# A nanobody against a DUF1272 domain, substitution by substitution

The target is a DUF1272 domain-containing protein from Pseudomonadota. All structures and outcomes here come from a computer model's assessment of the interface, and none is measured.

Target sequence: MLEMRPGCELCDKDLPADQPGAMICSFECTFCAQCNRDQLRNVCPNCGGQLMPRPTRSGEALQNNPASTKRVVKIAD

Starting nanobody: QVQLVESVGGLVQPGDSLRLSCAASGPTSSIVRTAWFRQVPGKEREFVSHIAYNGYTRYADSVEGRFTISRDSAKRTVYLQMNTLAPEDTAAYYCAAITLTYRGGLLRIDVTSWGQGTLVTVSS

Here is the predicted structure of the unmutated complex.
Amino acid sequence: MLEMRPGCELCDKDLPADQPGAMICSFECTFCAQCNRDQLRNVCPNCGGQLMPRPTRSGEALQNNPASTKRVVKIAD
Amino acid sequence: QVQLVESVGGLVQPGDSLRLSCAASGPTSSIVRTAWFRQVPGKEREFVSHIAYNGYTRYADSVEGRFTISRDSAKRTVYLQMNTLAPEDTAAYYCAAITLTYRGGLLRIDVTSWGQGTLVTVSS
């Protein structure tokens, strides 16, 4: 099942699963449209693969299959 | 490599305010997010707040409403305004930067640069 991550992994903007504007790679790294335009230019900074618009999840599908609540924000140790 | 220098912290009373600064030098245009963390000896480092290049901010639940993060881009400095300080806010405060750099022809999220840390003590 596609992991619907709650926020942009660069700027931490909220990315609700029922709203457009999230960009994802094949490993489900998630970025907002602004960070993609400003910085990433359709290339995932983790895997190097393509970033594409994330499909939405809404209604009963979202109720029965809620989005992830864990924010994936890369912080080096 | 980006270098970060925190301002001097301090000893304050409960209810007081204190403002920390984190001045960046080097290739600062590569910074996409600057964060504050804090650490009490013997405990893990705790997220406090961050601010992204585009102005988005987030706060840990324990500080939201009391702390404000801001940035002065001309001075390449990020600030943490800490209001209504309590003894549980006593910690070493560190700023950290997350950068994007090209490696092997690909844009990558790079290793976070850390400041040296600064002590904030709120007396009990």

Numbering runs sequentially along each chain and follows no antibody scheme.

The nanobody starts with CDR2 lying across the target's Cys11 to Lys13 loop and the helix bearing Gln34 to Leu40. From CDR1, Arg33 hydrogen-bonds to the target's backbone. CDR3 rests against target Gln39, Leu40, Pro45, Lys74 and Ile75, the last also touched by framework Phe37. Each variant is built on the best design so far, the current lead, and compared with it.

## 1. Position 100

The first variant has phenylalanine in place of Leu100, a CDR3 residue packed against target Gln39 and Leu40. Predicted binding is weaker. The ring keeps Gln39 but loses Leu40, and other CDR3 contacts shift, suggesting that it fits less easily than leucine.

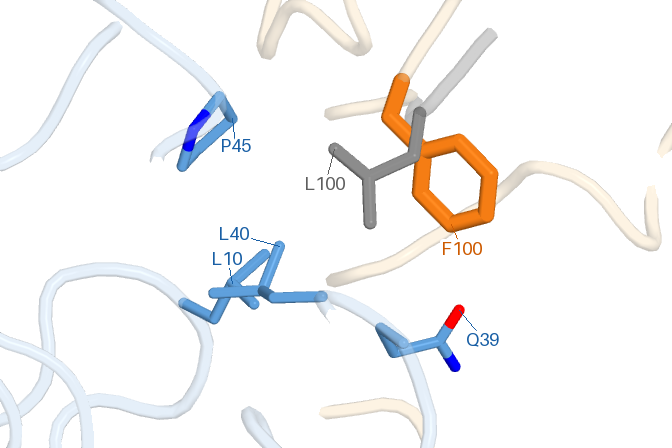
Phenylalanine in place of Leu100 near target Gln39 and Leu40, with the old side chain gray, the new one orange and target residues blue. Only one of the repeated predictions is pictured each time, with dashes for its possible hydrogen bonds; the description keeps to bonds found in a majority of the models.

## 2. Position 53

In CDR2, Tyr53 lies against target Cys35, Asp38 and Gln39 and hydrogen-bonds to Asp38. Aspartate in its place is expected to hurt. The short side chain makes no lasting contact, and neighboring Asn54 lets go of target Gln34. Aspartate probably lacks the reach, and its charge is a poor match for Asp38.

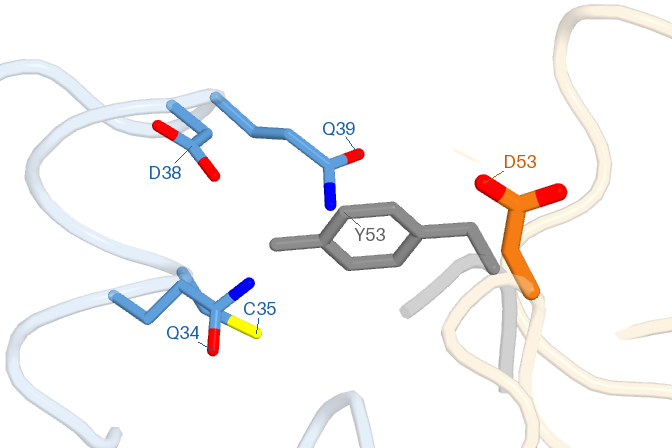
Aspartate in place of Tyr53, with target Cys35, Asp38 and Gln39.

## 3. Position 111

Next comes proline in place of Val111, a CDR3 residue with no persistent target contact. The calculation favors it, and this variant becomes the current lead. Proline makes no steady contact either, while binder Leu107 and Ile109 lose their packing on target Leu40 and Lys74, respectively. The contacts do not explain the gain, though proline may restrain the loop in a useful shape.

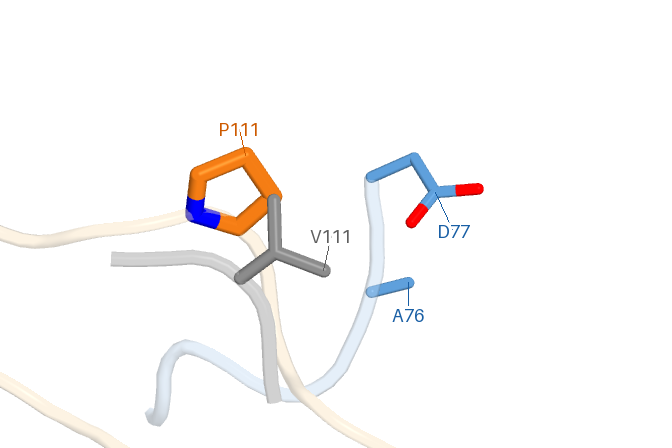
Proline in place of Val111, with target Ala76 and Asp77.

## 4. Position 33

Here we have isoleucine in place of Arg33, which in the current lead hydrogen-bonds to the backbone of target Glu9 and Leu10 and packs against Val73. The variant comes out far behind in the prediction. Isoleucine only leans on Leu10, and hydrogen bonds from binder His50 to Asp12 and binder Ile109 to Pro45 also disappear. Arginine's long reach and hydrogen-bond donors seem to steady the wider interface.

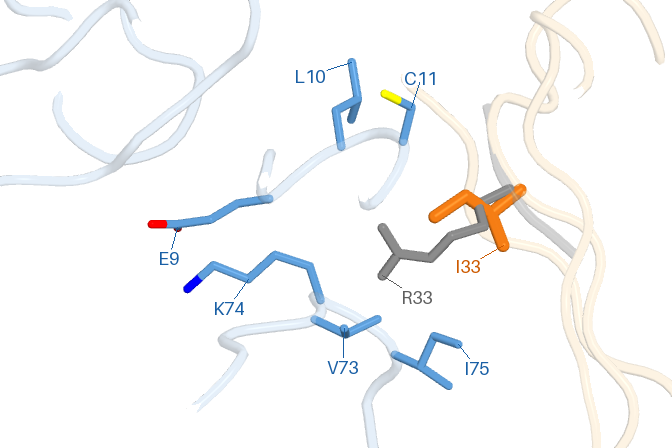
Isoleucine in place of Arg33, with target Glu9, Leu10 and Val73.

## 5. Positions 32 and 56

This variant pairs isoleucine in place of Val32, which grazes target Leu10 and Gln39 from CDR1, with asparagine in place of Tyr56, which rests on target Lys13 from CDR2. The pair is disfavored by the calculation. Ile32 packs against Leu10, and Asn56 against Cys11 with a hydrogen bond to its backbone, but the Lys13 contact goes, as does binder Asn54's packing on Gln34. This comparison cannot assign the cost to either substitution.

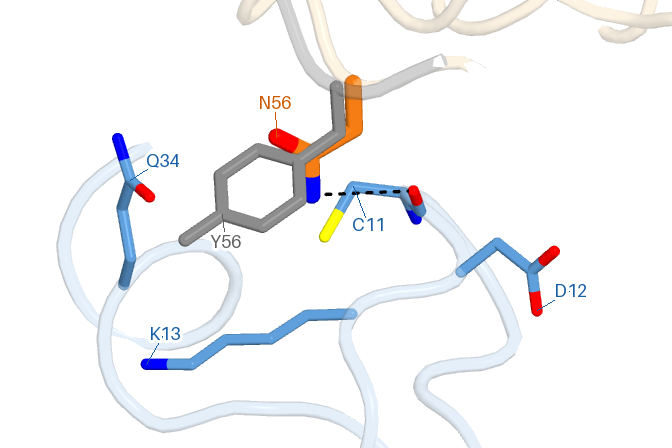
Asparagine in place of Tyr56, with target Cys11 and Lys13.

## 6. Position 52

Ala52 of CDR2 sits against target Cys11. With arginine in its place, predicted binding is much weaker. The model no longer settles on a reliable complex, so no new contacts can be read. The likeliest explanation is that a space suited to a methyl group cannot take so large a side chain.

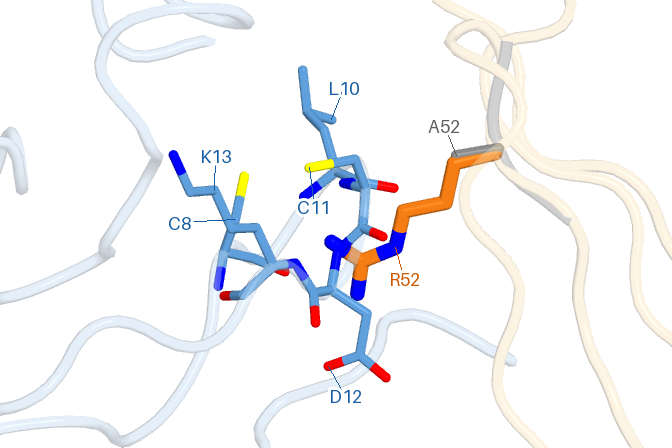
Arginine in place of Ala52, overlaid on the earlier design's pose, near target Leu10, Cys11 and Asp12.

## 7. Position 56

Now proline stands in place of Tyr56, whose ring lies on target Lys13. This is expected to hurt. Proline touches Cys11 instead. Beyond that exchange of partners, its rigid backbone and missing amide hydrogen may suit this part of CDR2 poorly.

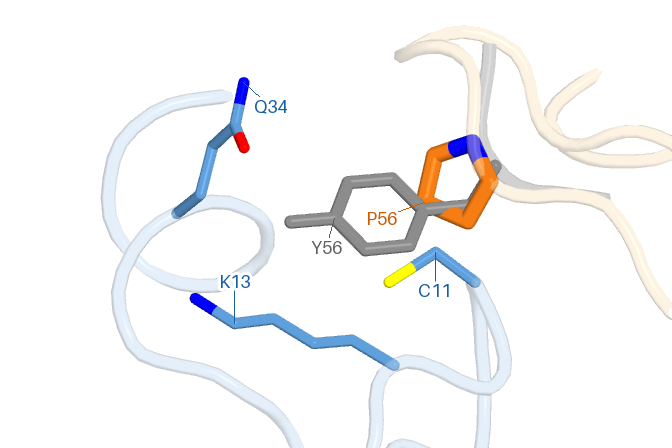
Proline in place of Tyr56, with target Cys11 and Lys13.

## 8. Positions 53 and 98

Histidine in place of Tyr53, the partner of target Cys35, Asp38 and Gln39, comes with phenylalanine in place of Ile98, a CDR3 residue with no stable contact in the current lead. The calculation strongly disfavors the combination. Phe98 reaches target Lys74, but His53 only brushes Cys35 and Gln39, and binder Leu100 loses Gln39. A looser hold on the helix is a plausible cause, though Phe98 may contribute.

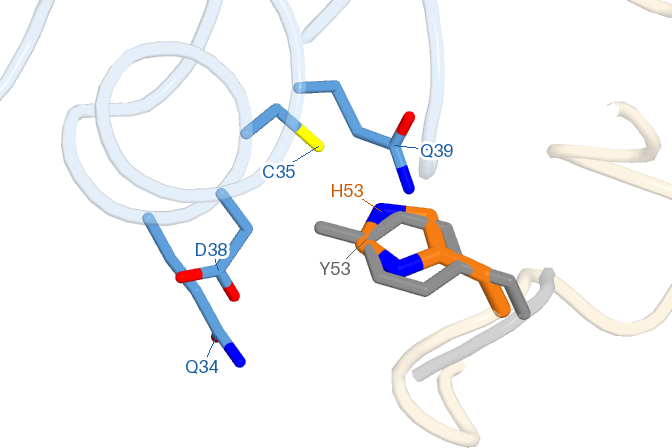
Histidine in place of Tyr53, with target Cys35, Asp38 and Gln39.

## 9. Position 53

Phenylalanine in place of Tyr53 removes only the hydroxyl from the residue that spans target Cys35, Asp38 and Gln39 and bonds to Asp38. Predicted binding is much weaker. The ring retains just Cys35, and binder Asn54 again releases Gln34. The hydroxyl appears to help seat tyrosine along the helix, although the contacts do not explain why this costs more than aspartate did in the starting design.

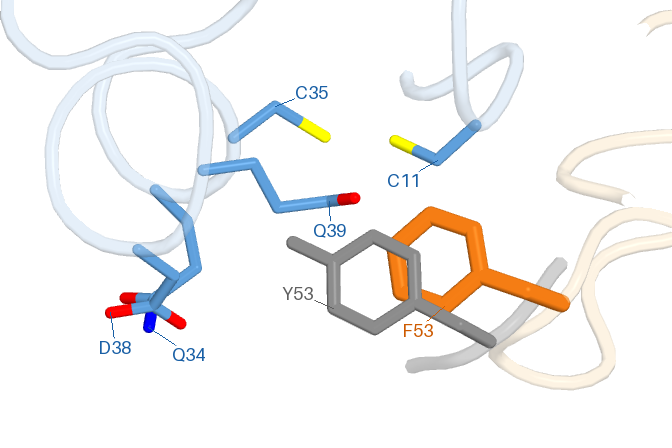
Phenylalanine in place of Tyr53, with target Gln34, Cys35, Asp38 and Gln39.

## 10. Positions 53 and 56

This variant has tryptophan in place of Tyr53, on the target helix at Cys35, Asp38 and Gln39, and valine in place of Tyr56, on Lys13. It comes out about level in the prediction, and the current lead stays. Trp53 covers tyrosine's partners plus Gln34 without the Asp38 hydrogen bond, while Val56 touches Cys11. Broad coverage of the helix may therefore matter more than that particular bond, though the two substitutions could be offsetting each other.

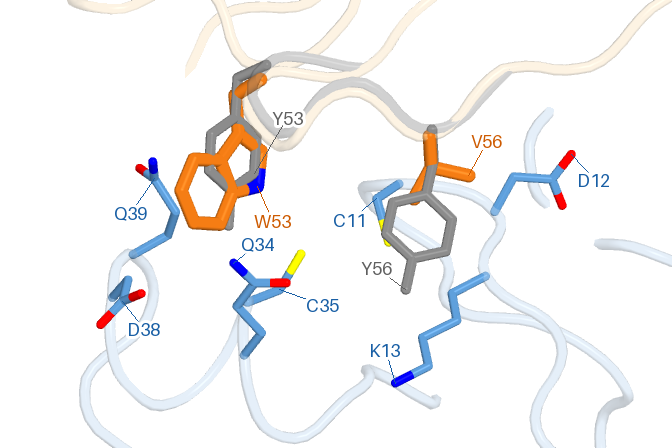
Tryptophan in place of Tyr53 and valine in place of Tyr56, with target Cys11, Lys13, Gln34, Cys35, Asp38 and Gln39.

## 11. Position 98

Ile98 makes no lasting contact in the current lead. Aspartate in its place comes out behind in the prediction. Yet Asp98 packs against target Lys74 and Ile75 and hydrogen-bonds to the Ile75 backbone. These added contacts do not account for the result; perhaps partly burying a charge costs more than they return.

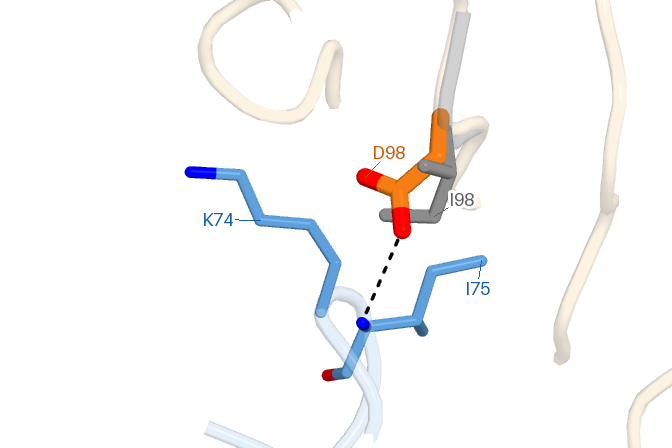
Aspartate in place of Ile98, with target Lys74 and Ile75.

## 12. Positions 108 and 111

In CDR3 we have leucine in place of Arg108, which hydrogen-bonds to the backbone of target Pro45 and Asn46, and leucine in place of Pro111, which has no steady partner. Predicted binding is essentially unchanged, and neither substitution is kept. Leu108 packs on Pro45, while Leu111 skims Ala76 and Asp77. Nonpolar contact may compensate for the lost hydrogen bonds, but the separate effects are unknown.

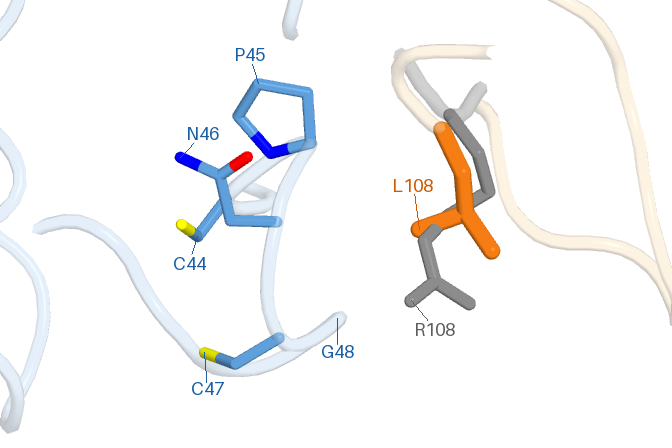
Leucine in place of Arg108, with target Pro45 and Asn46.

## 13. Position 100

In the current lead, Leu100 nestles against target Leu10 and Gln39. Asparagine in its place is expected to hurt considerably. It makes only glancing contact with both, and binder Arg108 and Ile109 lose backbone hydrogen bonds at target Asn46 and Pro45. Taken with the phenylalanine result, this suggests a site that wants both leucine's shape and its nonpolar character.

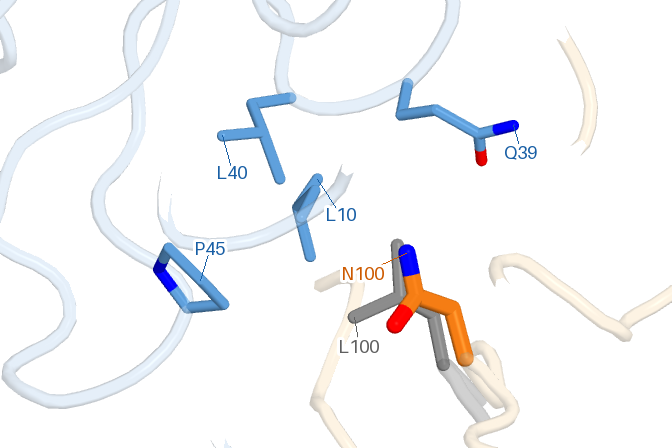
Asparagine in place of Leu100, with target Leu10 and Gln39.

## 14. Positions 57 and 107

Isoleucine in place of Thr57, a CDR2 residue without a regular target contact, accompanies isoleucine in place of Leu107, which packs on target Gln39 from CDR3. The variant comes out far ahead in the prediction and becomes the current lead, carrying both substitutions forward.

Ile57 has no steady contact, and Ile107 only grazes Gln39, Leu40, Cys44 and Pro45. Elsewhere, binder Val32 gains Gln39 and Phe37 gains Lys74 and Ala76, while Thr112 loses Ile75. The benefit may be indirect, through a reseating of the nanobody, and neither substitution can be credited alone.

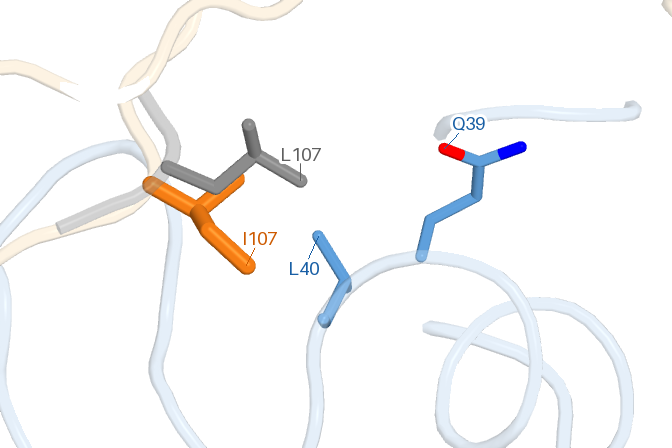
Isoleucine in place of Leu107, with target Gln39 and Leu40.

## 15. Positions 50 and 58

Here CDR2 has tyrosine in place of His50 and isoleucine in place of Arg58. His50 hydrogen-bonds to target Asp12 and touches Val73. Arg58 forms salt bridges with Asp12 and Asp14, bonds to the Asp12 backbone, and packs against Lys74 and the like-charged Arg71. The pair is heavily disfavored by the calculation, which finds no dependable binding arrangement. Losing the partners of this acidic loop is a likely cause, though tyrosine's bulk could also interfere.

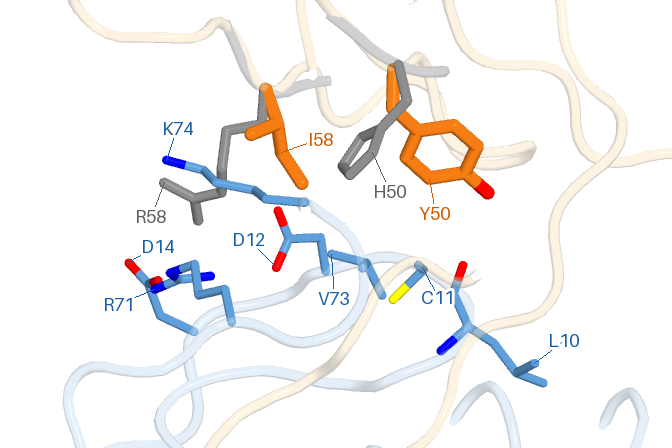
Tyrosine in place of His50 and isoleucine in place of Arg58, overlaid on the earlier design's pose, near target Asp12, Asp14, Arg71 and Val73.

## 16. Position 56

Asparagine in place of Tyr56 returns on its own, with the tyrosine now touching target Cys11 and Lys13. Predicted binding stays about the same, so tyrosine remains. Asn56 keeps only Cys11, suggesting that the Lys13 contact is dispensable. This casts suspicion on Ile32 in variant 5, although the lead has since changed.

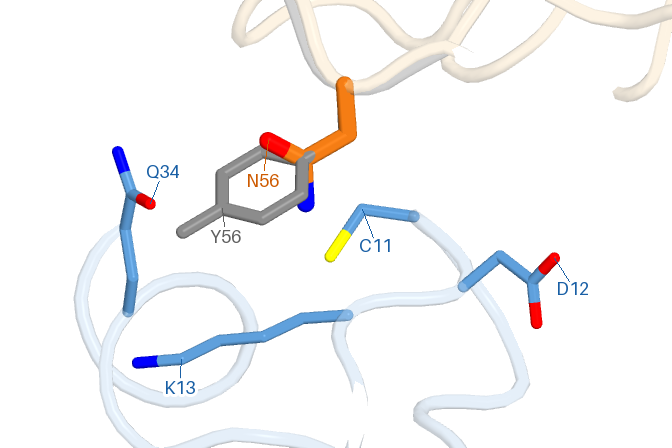
Asparagine in place of Tyr56, with target Cys11 and Lys13.

## 17. Positions 54 and 58

This variant has isoleucine in place of Asn54, which touches target Cys11 and hydrogen-bonds to Gln34, and asparagine in place of Arg58, the salt-bridge partner of Asp12 and Asp14. Predicted binding falls sharply. Ile54 packs on Cys11, Gln34 and Cys35 without the hydrogen bond. Asn58 bonds to Asp12 but cannot form salt bridges, and binder Tyr53 loses its bond to Asp38. Weakened polar pairing probably outweighs the added packing, with each substitution's share unresolved.

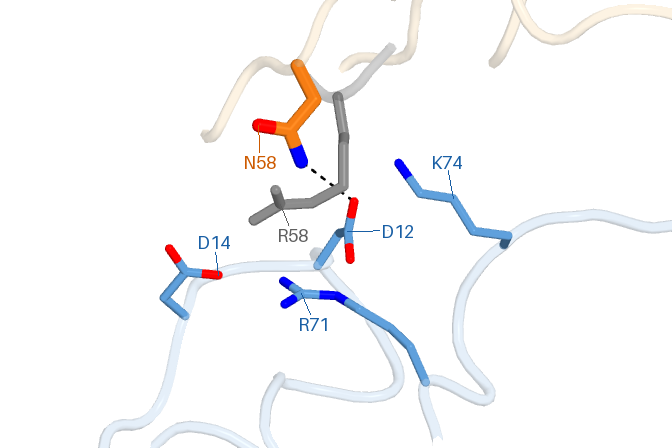
Asparagine in place of Arg58, with target Asp12, Asp14, Arg71 and Lys74.

## The resulting design

The best design is variant 14, with proline in place of Val111 and isoleucine in place of both Thr57 and Leu107. It comes out far ahead of the start in the prediction, with a confidently modelled interface.

Final sequence: QVQLVESVGGLVQPGDSLRLSCAASGPTSSIVRTAWFRQVPGKEREFVSHIAYNGYIRYADSVEGRFTISRDSAKRTVYLQMNTLAPEDTAAYYCAAITLTYRGGLIRIDPTSWGQGTLVTVSS

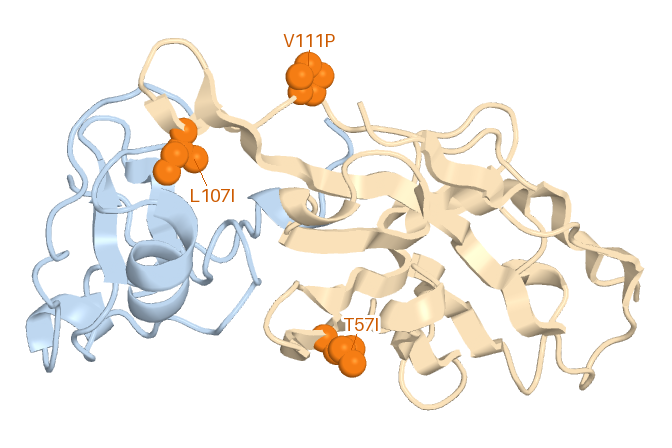
The whole final complex, with the target pale blue, the nanobody pale orange and side chains that differ from the start as orange spheres.

## What this target wants

At the target's Glu9 to Asp14 loop, the predictions favor a long hydrogen-bond donor at binder position 33 and a small residue at 52. They also support keeping His50 and Arg58 against the aspartates and Asn54 against Gln34, though these were changed only in pairs.

Along the helix, the calculation prefers a large aromatic at 53 that reaches Asp38 and Gln39: tyrosine, or possibly tryptophan. Leucine suits position 100. Position 56 appears more tolerant, though proline is disfavored.

Other things the predictions advise against are bulk at 52, aspartate at 98, and trading polar anchors for nonpolar packing in CDR1 and CDR2. They favor Pro111 and the Ile57 and Ile107 pair, none of which presses firmly on the target, so residues that may position the binding loops deserve attention alongside those making the contacts.